Biochemist: The target is a SpoIIAA-like protein from Flavobacteriaceae: MLDISNSTMVIEPLKVLDTEIGEIKIYDNLIIMEGKEDSLFSFRTGIFILLNLISQVGIRPVVYISNRVNNYSVDPNDYKYLEMIPNLKGIAVVSYSDWAKNAAKLEKRFYKKPFETFGSLDEAKEWASSLLE

The starting nanobody, numbered sequentially like the target, is: QVKLQQSGGGLVQPGGSLRLSCAASESILSLSLYGWYRQAPGNQRELVATISSNGLTYYADSVKGRFTISRDNAKNTVYLQMNNLEPGDTAVYYCNLLVLERPSDIDEYWGQGTQVTVSS

Structural biologist: Every structure and outcome here is predicted rather than measured.

Biochemist: What about Pro103 to Ser with Asp105 to Asn, in the binder's CDR3?

Structural biologist: Pro103 rests against target Phe48, while Asp105 has no lasting contact. The mutant ranks far lower than the starting design, with no reliable pose. Losing proline's ring may matter, but the substitutions aren't separated.

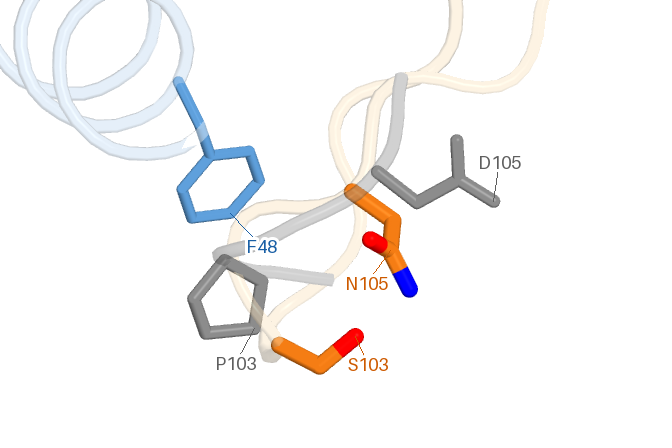
Pro103 to Ser and Asp105 to Asn on the earlier pose near Phe48, with old side chains gray, new ones orange and target residues blue. Throughout, dashed lines are the polar contacts of just the one model drawn; some don't hold up in repeat predictions, and the text doesn't count them.

Biochemist: And Tyr58 to Trp, in CDR2?

Structural biologist: The tyrosine lies against target Pro86 and Lys113. This mutant outperforms the start by far in silico and becomes the incumbent. Tryptophan keeps those partners, its broader ring probably covering the proline and the lysine's hydrocarbon stem better.

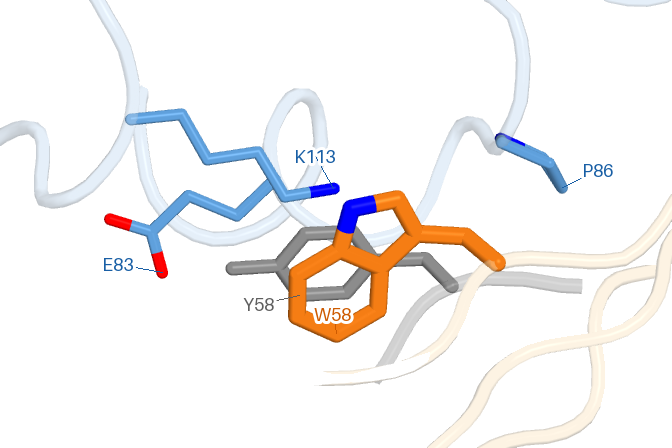
Tyr58 to Trp beside target Glu83, Pro86 and Lys113.

Biochemist: Leu56 to Glu, Leu98 to Met and Ile106 to Ala together?

Structural biologist: Leu56 meets target Ile59, Pro86 and Asn87; in CDR3, Leu98 meets Tyr81 and Met84, and Ile106 meets Phe48, Leu51 and Tyr81. The combination ranks far lower. No dependable pose emerges, perhaps because adding charge and trimming a side chain both disrupt hydrophobic packing.

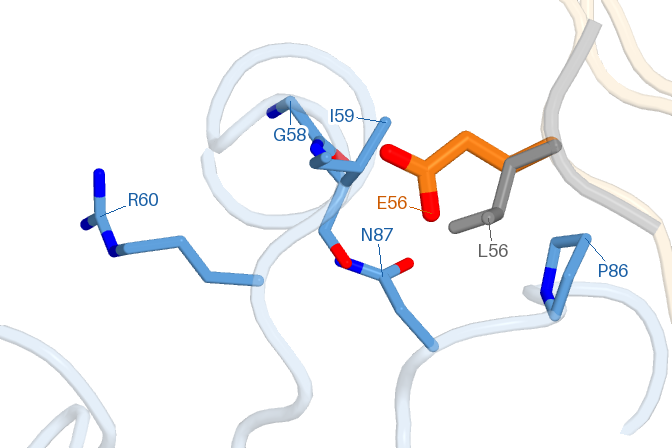
Leu56 to Glu on the earlier pose, near target Ile59, Pro86 and Asn87.

Biochemist: How about Thr50 to Trp and Thr57 to Leu?

Structural biologist: In CDR2, Thr50 sits against target Met84 and hydrogen-bonds to its backbone; Thr57 grazes Pro86. The pair underperforms badly in silico, leaving the pose uncertain. Tryptophan may be too bulky for threonine's place.

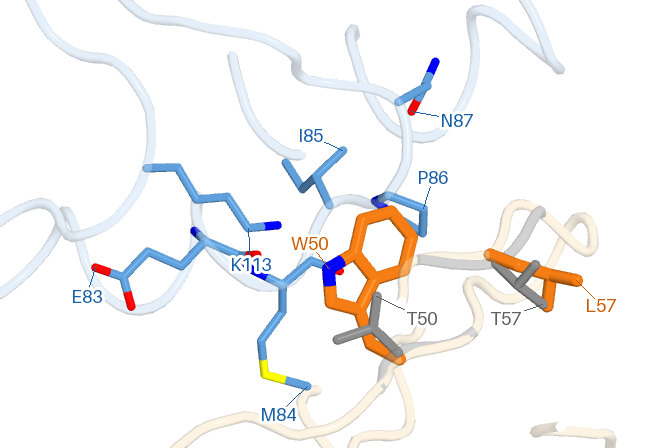
Thr50 to Trp and Thr57 to Leu on the earlier pose, near target Met84 and Pro86.

Biochemist: And Thr50 to Val alone?

Structural biologist: That replaces the hydroxyl beside Met84 with a methyl. It ranks far lower. Valine touches Met84 and Pro86, but the hydrogen bond disappears, as does binder Ser52's contact with Pro86. Since the shapes are similar, the hydroxyl seems to be what counts.

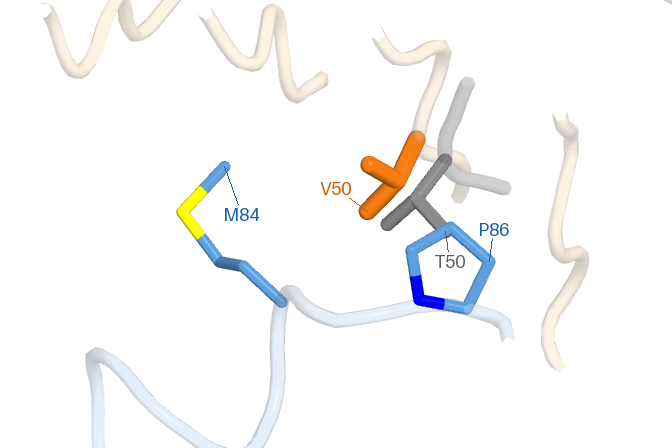
Thr50 to Val beside target Met84 and Pro86.

Biochemist: What of Trp58 to Glu with Pro103 to Phe?

Structural biologist: Trp58 covers target Pro86 and Lys113, and Pro103 touches Phe48. This one ranks far below the incumbent and cannot be placed confidently. Glutamate could pair with lysine in principle, but gives up the aromatic face; either substitution may be responsible.

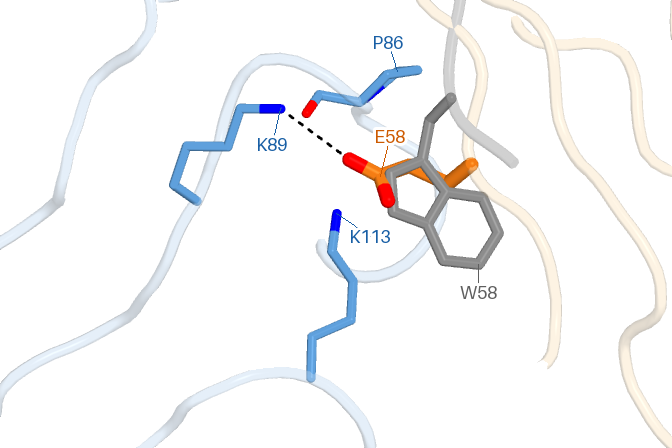
Trp58 to Glu near target Pro86, Lys89 and Lys113.

Biochemist: Ser52 to Gly and Asn96 to Leu?

Structural biologist: Ser52 contacts target Pro86, and Asn96, at the base of CDR3, contacts Met84. In silico, the mutant underperforms heavily, without a trustworthy pose. Glycine might loosen CDR2, or leucine might crowd Met84.

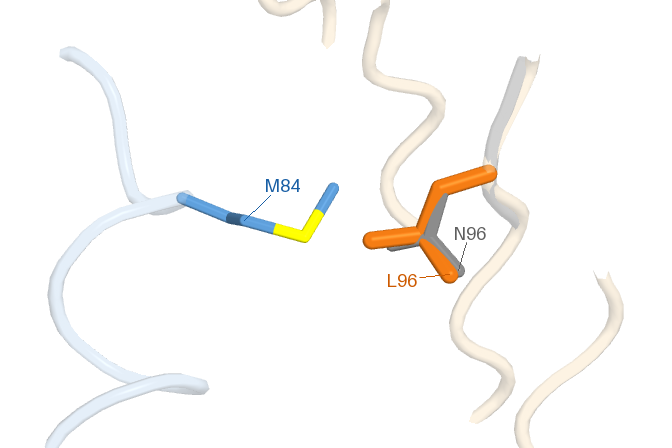
Asn96 to Leu on the earlier pose, beside target Met84.

Biochemist: Suppose Thr57 goes to Pro, Leu98 to Gly and Leu100 to Arg.

Structural biologist: Thr57 brushes target Pro86, Leu98 lies against Tyr81 and Met84, and Leu100 against Phe48 and Leu51. The result ranks far lower, and its placement is unreliable. Removing one leucine's side chain and replacing another with a charge plausibly spoils the hydrophobic fit.

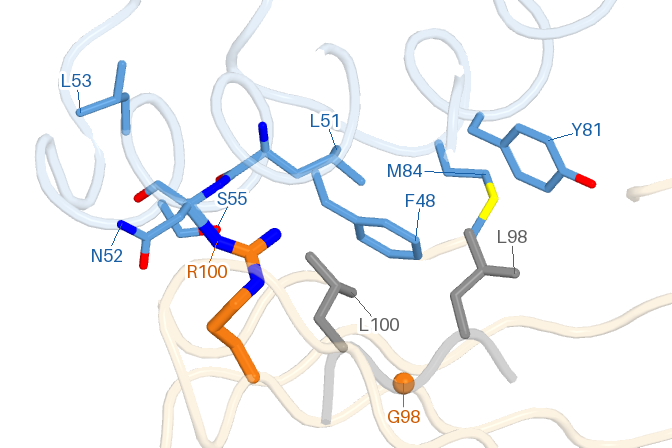
Leu100 to Arg and Leu98 to Gly near target Phe48, Leu51, Tyr81 and Met84.

Biochemist: Leu100 to Pro with Glu101 to Arg?

Structural biologist: Leu100 leans on target Phe48 and Leu51; Glu101 has no stable partner. The mutant ranks higher and becomes the incumbent. Proline retains both contacts, and arginine just reaches Phe48. Proline may stiffen CDR3 usefully, though the charge reversal could contribute.

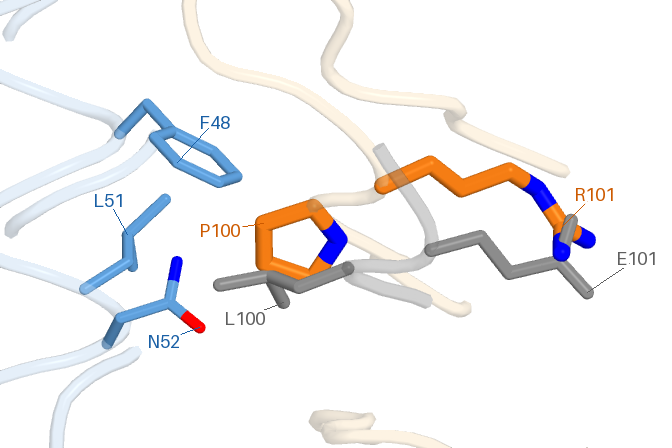
Leu100 to Pro and Glu101 to Arg near target Phe48, Leu51 and Asn52.

Biochemist: What about Leu31 to Phe, Tyr34 to Phe and Pro100 to Ala?

Structural biologist: In CDR1, Leu31 touches target Asn52 and Ser55, and Tyr34 skims Met84; Pro100 meets Phe48 and Leu51. The trio underperforms in silico. Phe31 loses Asn52 while the other two keep their partners, and binder Leu33 gains Ile85 and Glu108 gains Tyr81. A poorer CDR1 fit or looser CDR3 might explain it.

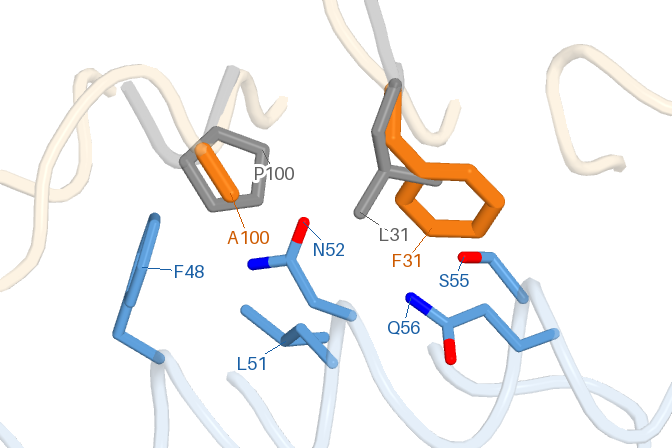
Leu31 to Phe and Pro100 to Ala near target Phe48, Leu51, Asn52 and Ser55.

Biochemist: Pro100 to Ile by itself?

Structural biologist: That removes the ring facing Phe48 and Leu51, and the mutant ranks lower. Isoleucine reaches both, although binder Tyr37 loses target Met84. Proline's shape or rigidity apparently matters beyond hydrophobicity.

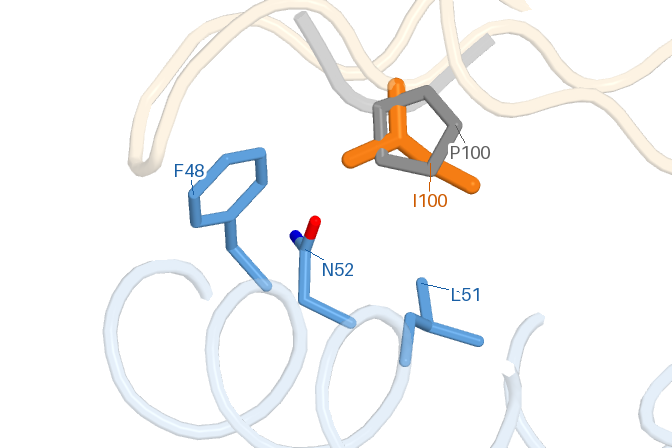
Pro100 to Ile beside target Phe48, Leu51 and Asn52.

Biochemist: Tyr34 to Val and Leu98 to Val?

Structural biologist: Tyr34 lightly touches target Met84, and Leu98 contacts Met84 and Tyr81. Together the substitutions rank lower. Both valines keep those partners, and binder Leu33 gains Ile85 while Glu108 hydrogen-bonds to Tyr81. However, Leu31 leaves Asn52 and Ser55, suggesting CDR1 has shifted.

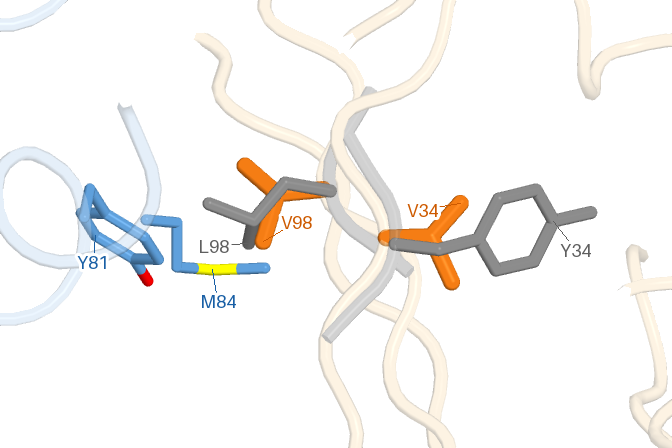
Leu98 to Val and Tyr34 to Val near target Tyr81 and Met84.

Biochemist: And Pro100 to Trp?

Structural biologist: The starting point is again proline against Phe48 and Leu51. This mutant underperforms by a wide margin in silico. Tryptophan keeps both and adds target Ile47, while binder Leu33 gains Ile85 and Leu47 gains Met84. Those additions don't explain the drop; bulk or lost rigidity might.

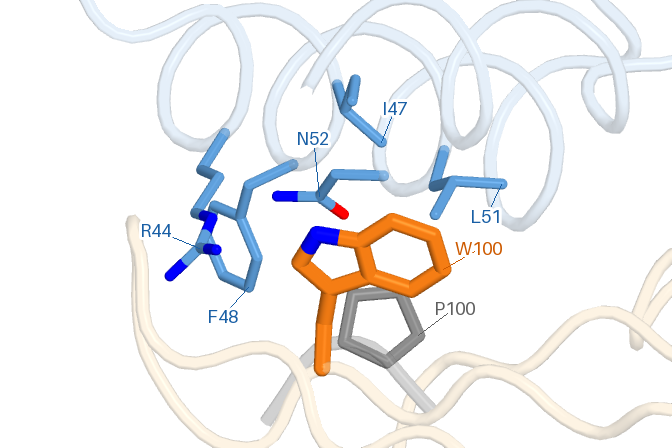
Pro100 to Trp near target Ile47, Phe48 and Leu51.

Biochemist: Ser52 to Ile, Leu98 to Val and Arg102 to Ser?

Structural biologist: Ser52 touches target Pro86, Leu98 meets Tyr81 and Met84, and Arg102 grazes Phe48. The mutant outperforms the incumbent in silico and replaces it. Ile52 spans Ser55 and Pro86, while Val98 and Ser102 keep their partners. Binder Glu108 hydrogen-bonds to Tyr81, and Tyr37 loses Met84. Isoleucine may fill space better, but no substitution earns sole credit.

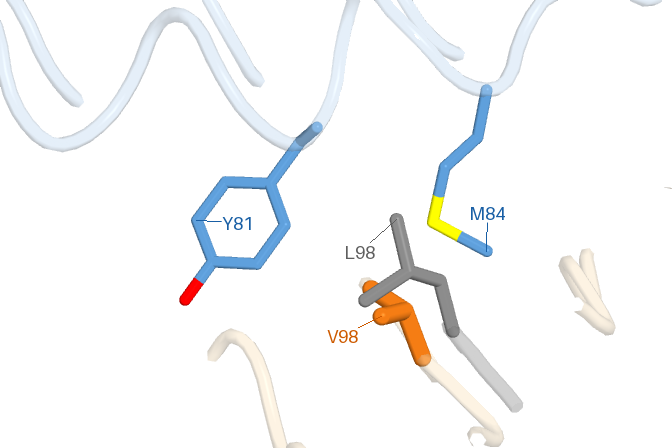
Leu98 to Val beside target Tyr81 and Met84.

Biochemist: Then Ile52 to Phe with Ser102 to Asp?

Structural biologist: Ile52 bridges target Ser55 and Pro86; Ser102 only skims Phe48. The pair ranks lower. Those contacts persist, binder Pro103 gains backbone hydrogen bonds with Thr45, and Ile106 reaches Ile47, so the contacts leave the decline unexplained.

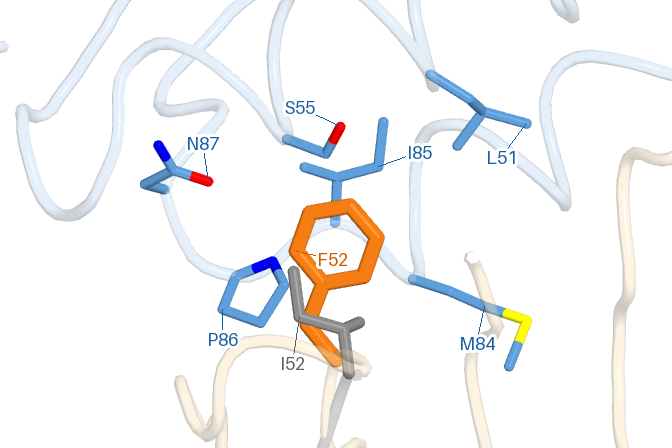
Ile52 to Phe near target Ser55 and Pro86.

Biochemist: Gly35 to Gln and Glu108 to Ile?

Structural biologist: CDR1's Gly35 lightly contacts target Met84. CDR3's Glu108 forms a salt bridge with Lys80 and a hydrogen bond with Tyr81. This mutant ranks far lower, with no convincing pose. Isoleucine can make neither polar interaction, and glutamine may not fit where glycine does.

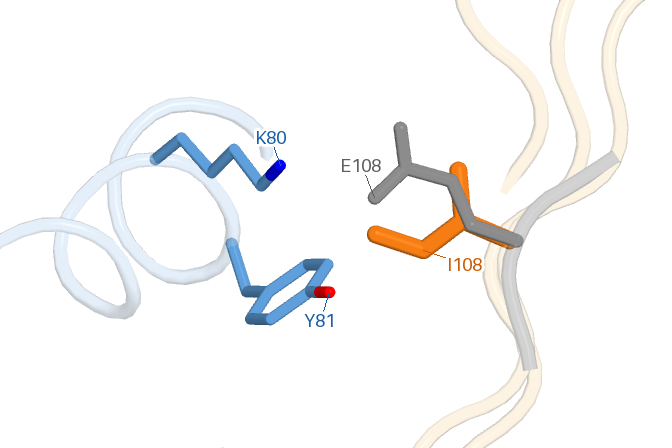
Glu108 to Ile on the earlier pose, near target Lys80 and Tyr81.

Biochemist: What about Val98 to Leu, Pro100 to Leu and Pro103 to Ser?

Structural biologist: Val98 meets target Tyr81 and Met84, Pro100 meets Phe48 and Leu51, and Pro103 meets Thr45 and Phe48. In silico, the combination underperforms severely. The leucines keep their partners, but Ser103 loses Thr45, binder Ile106 loses Arg44 and Tyr81, and Leu31 loses Leu51. Without its prolines, CDR3 may hold its shape less well.

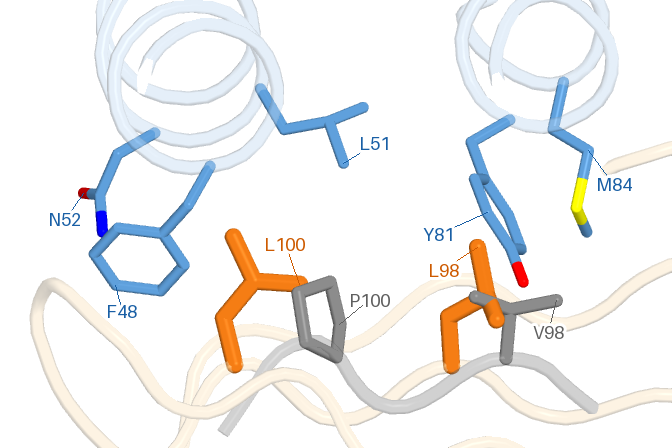
Pro100 to Leu and Val98 to Leu near target Phe48, Leu51, Tyr81 and Met84.

Biochemist: And Pro103 to Gly alone?

Structural biologist: That takes away the ring against Thr45 and Phe48. It ranks far below the incumbent. Glycine holds no lasting contact, although binder Ser104 picks up Thr45, Ile106 reaches Ile47 and Leu33 reaches Leu51. Proline probably supplies both packing and loop restraint.

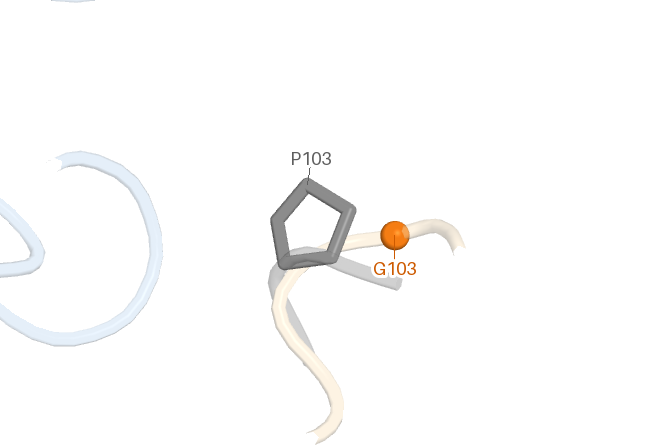
Pro103 to Gly, with the old binder laid onto the new pose and no target residue close enough to draw.

Biochemist: Which design is best overall?

Structural biologist: The one combining Ser52 to Ile, Tyr58 to Trp, Leu98 to Val, Leu100 to Pro, Glu101 to Arg and Arg102 to Ser. It ranks far higher than the start, with a confidently predicted interface: QVKLQQSGGGLVQPGGSLRLSCAASESILSLSLYGWYRQAPGNQRELVATIISNGLTWYADSVKGRFTISRDNAKNTVYLQMNNLEPGDTAVYYCNLVVPRSPSDIDEYWGQGTQVTVSS

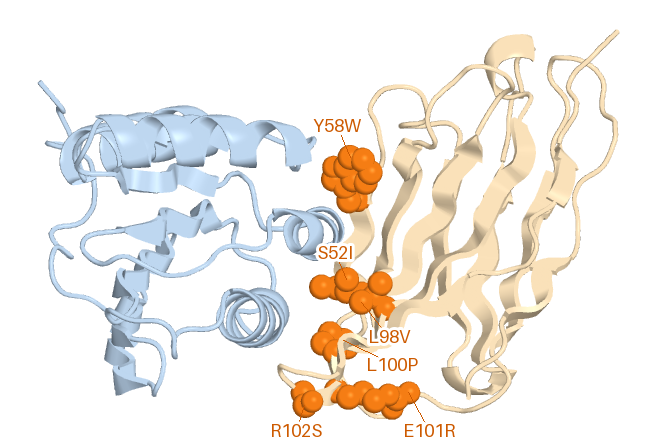
The final complex, target pale blue and binder pale orange, with side chains that differ from the start as orange spheres.

Biochemist: So what does this target want from a binder?

Structural biologist: The predictions favor hydrophobic coverage secured by polar anchors. Binder Leu33 and Val98 pack around Met84, with Thr50's hydroxyl bonding to its backbone. At the target's Pro86 loop, they favor tryptophan at 58, flanked by aliphatic Ile52 and Leu56. Along the Phe48 helix, they favor compact, rigid prolines at 100 and 103, with Leu31 nearby. Ile106 covers Arg44 and Tyr81, and acidic Glu108 pairs with Lys80.

They disfavor losing Thr50's hydroxyl, putting isoleucine or tryptophan at 100, and putting glycine at 103. Charges at 56, 58 or 100 and a nonpolar residue at 108 also look risky, though those appear only in combinations. Extra contacts alone don't ensure a higher rank.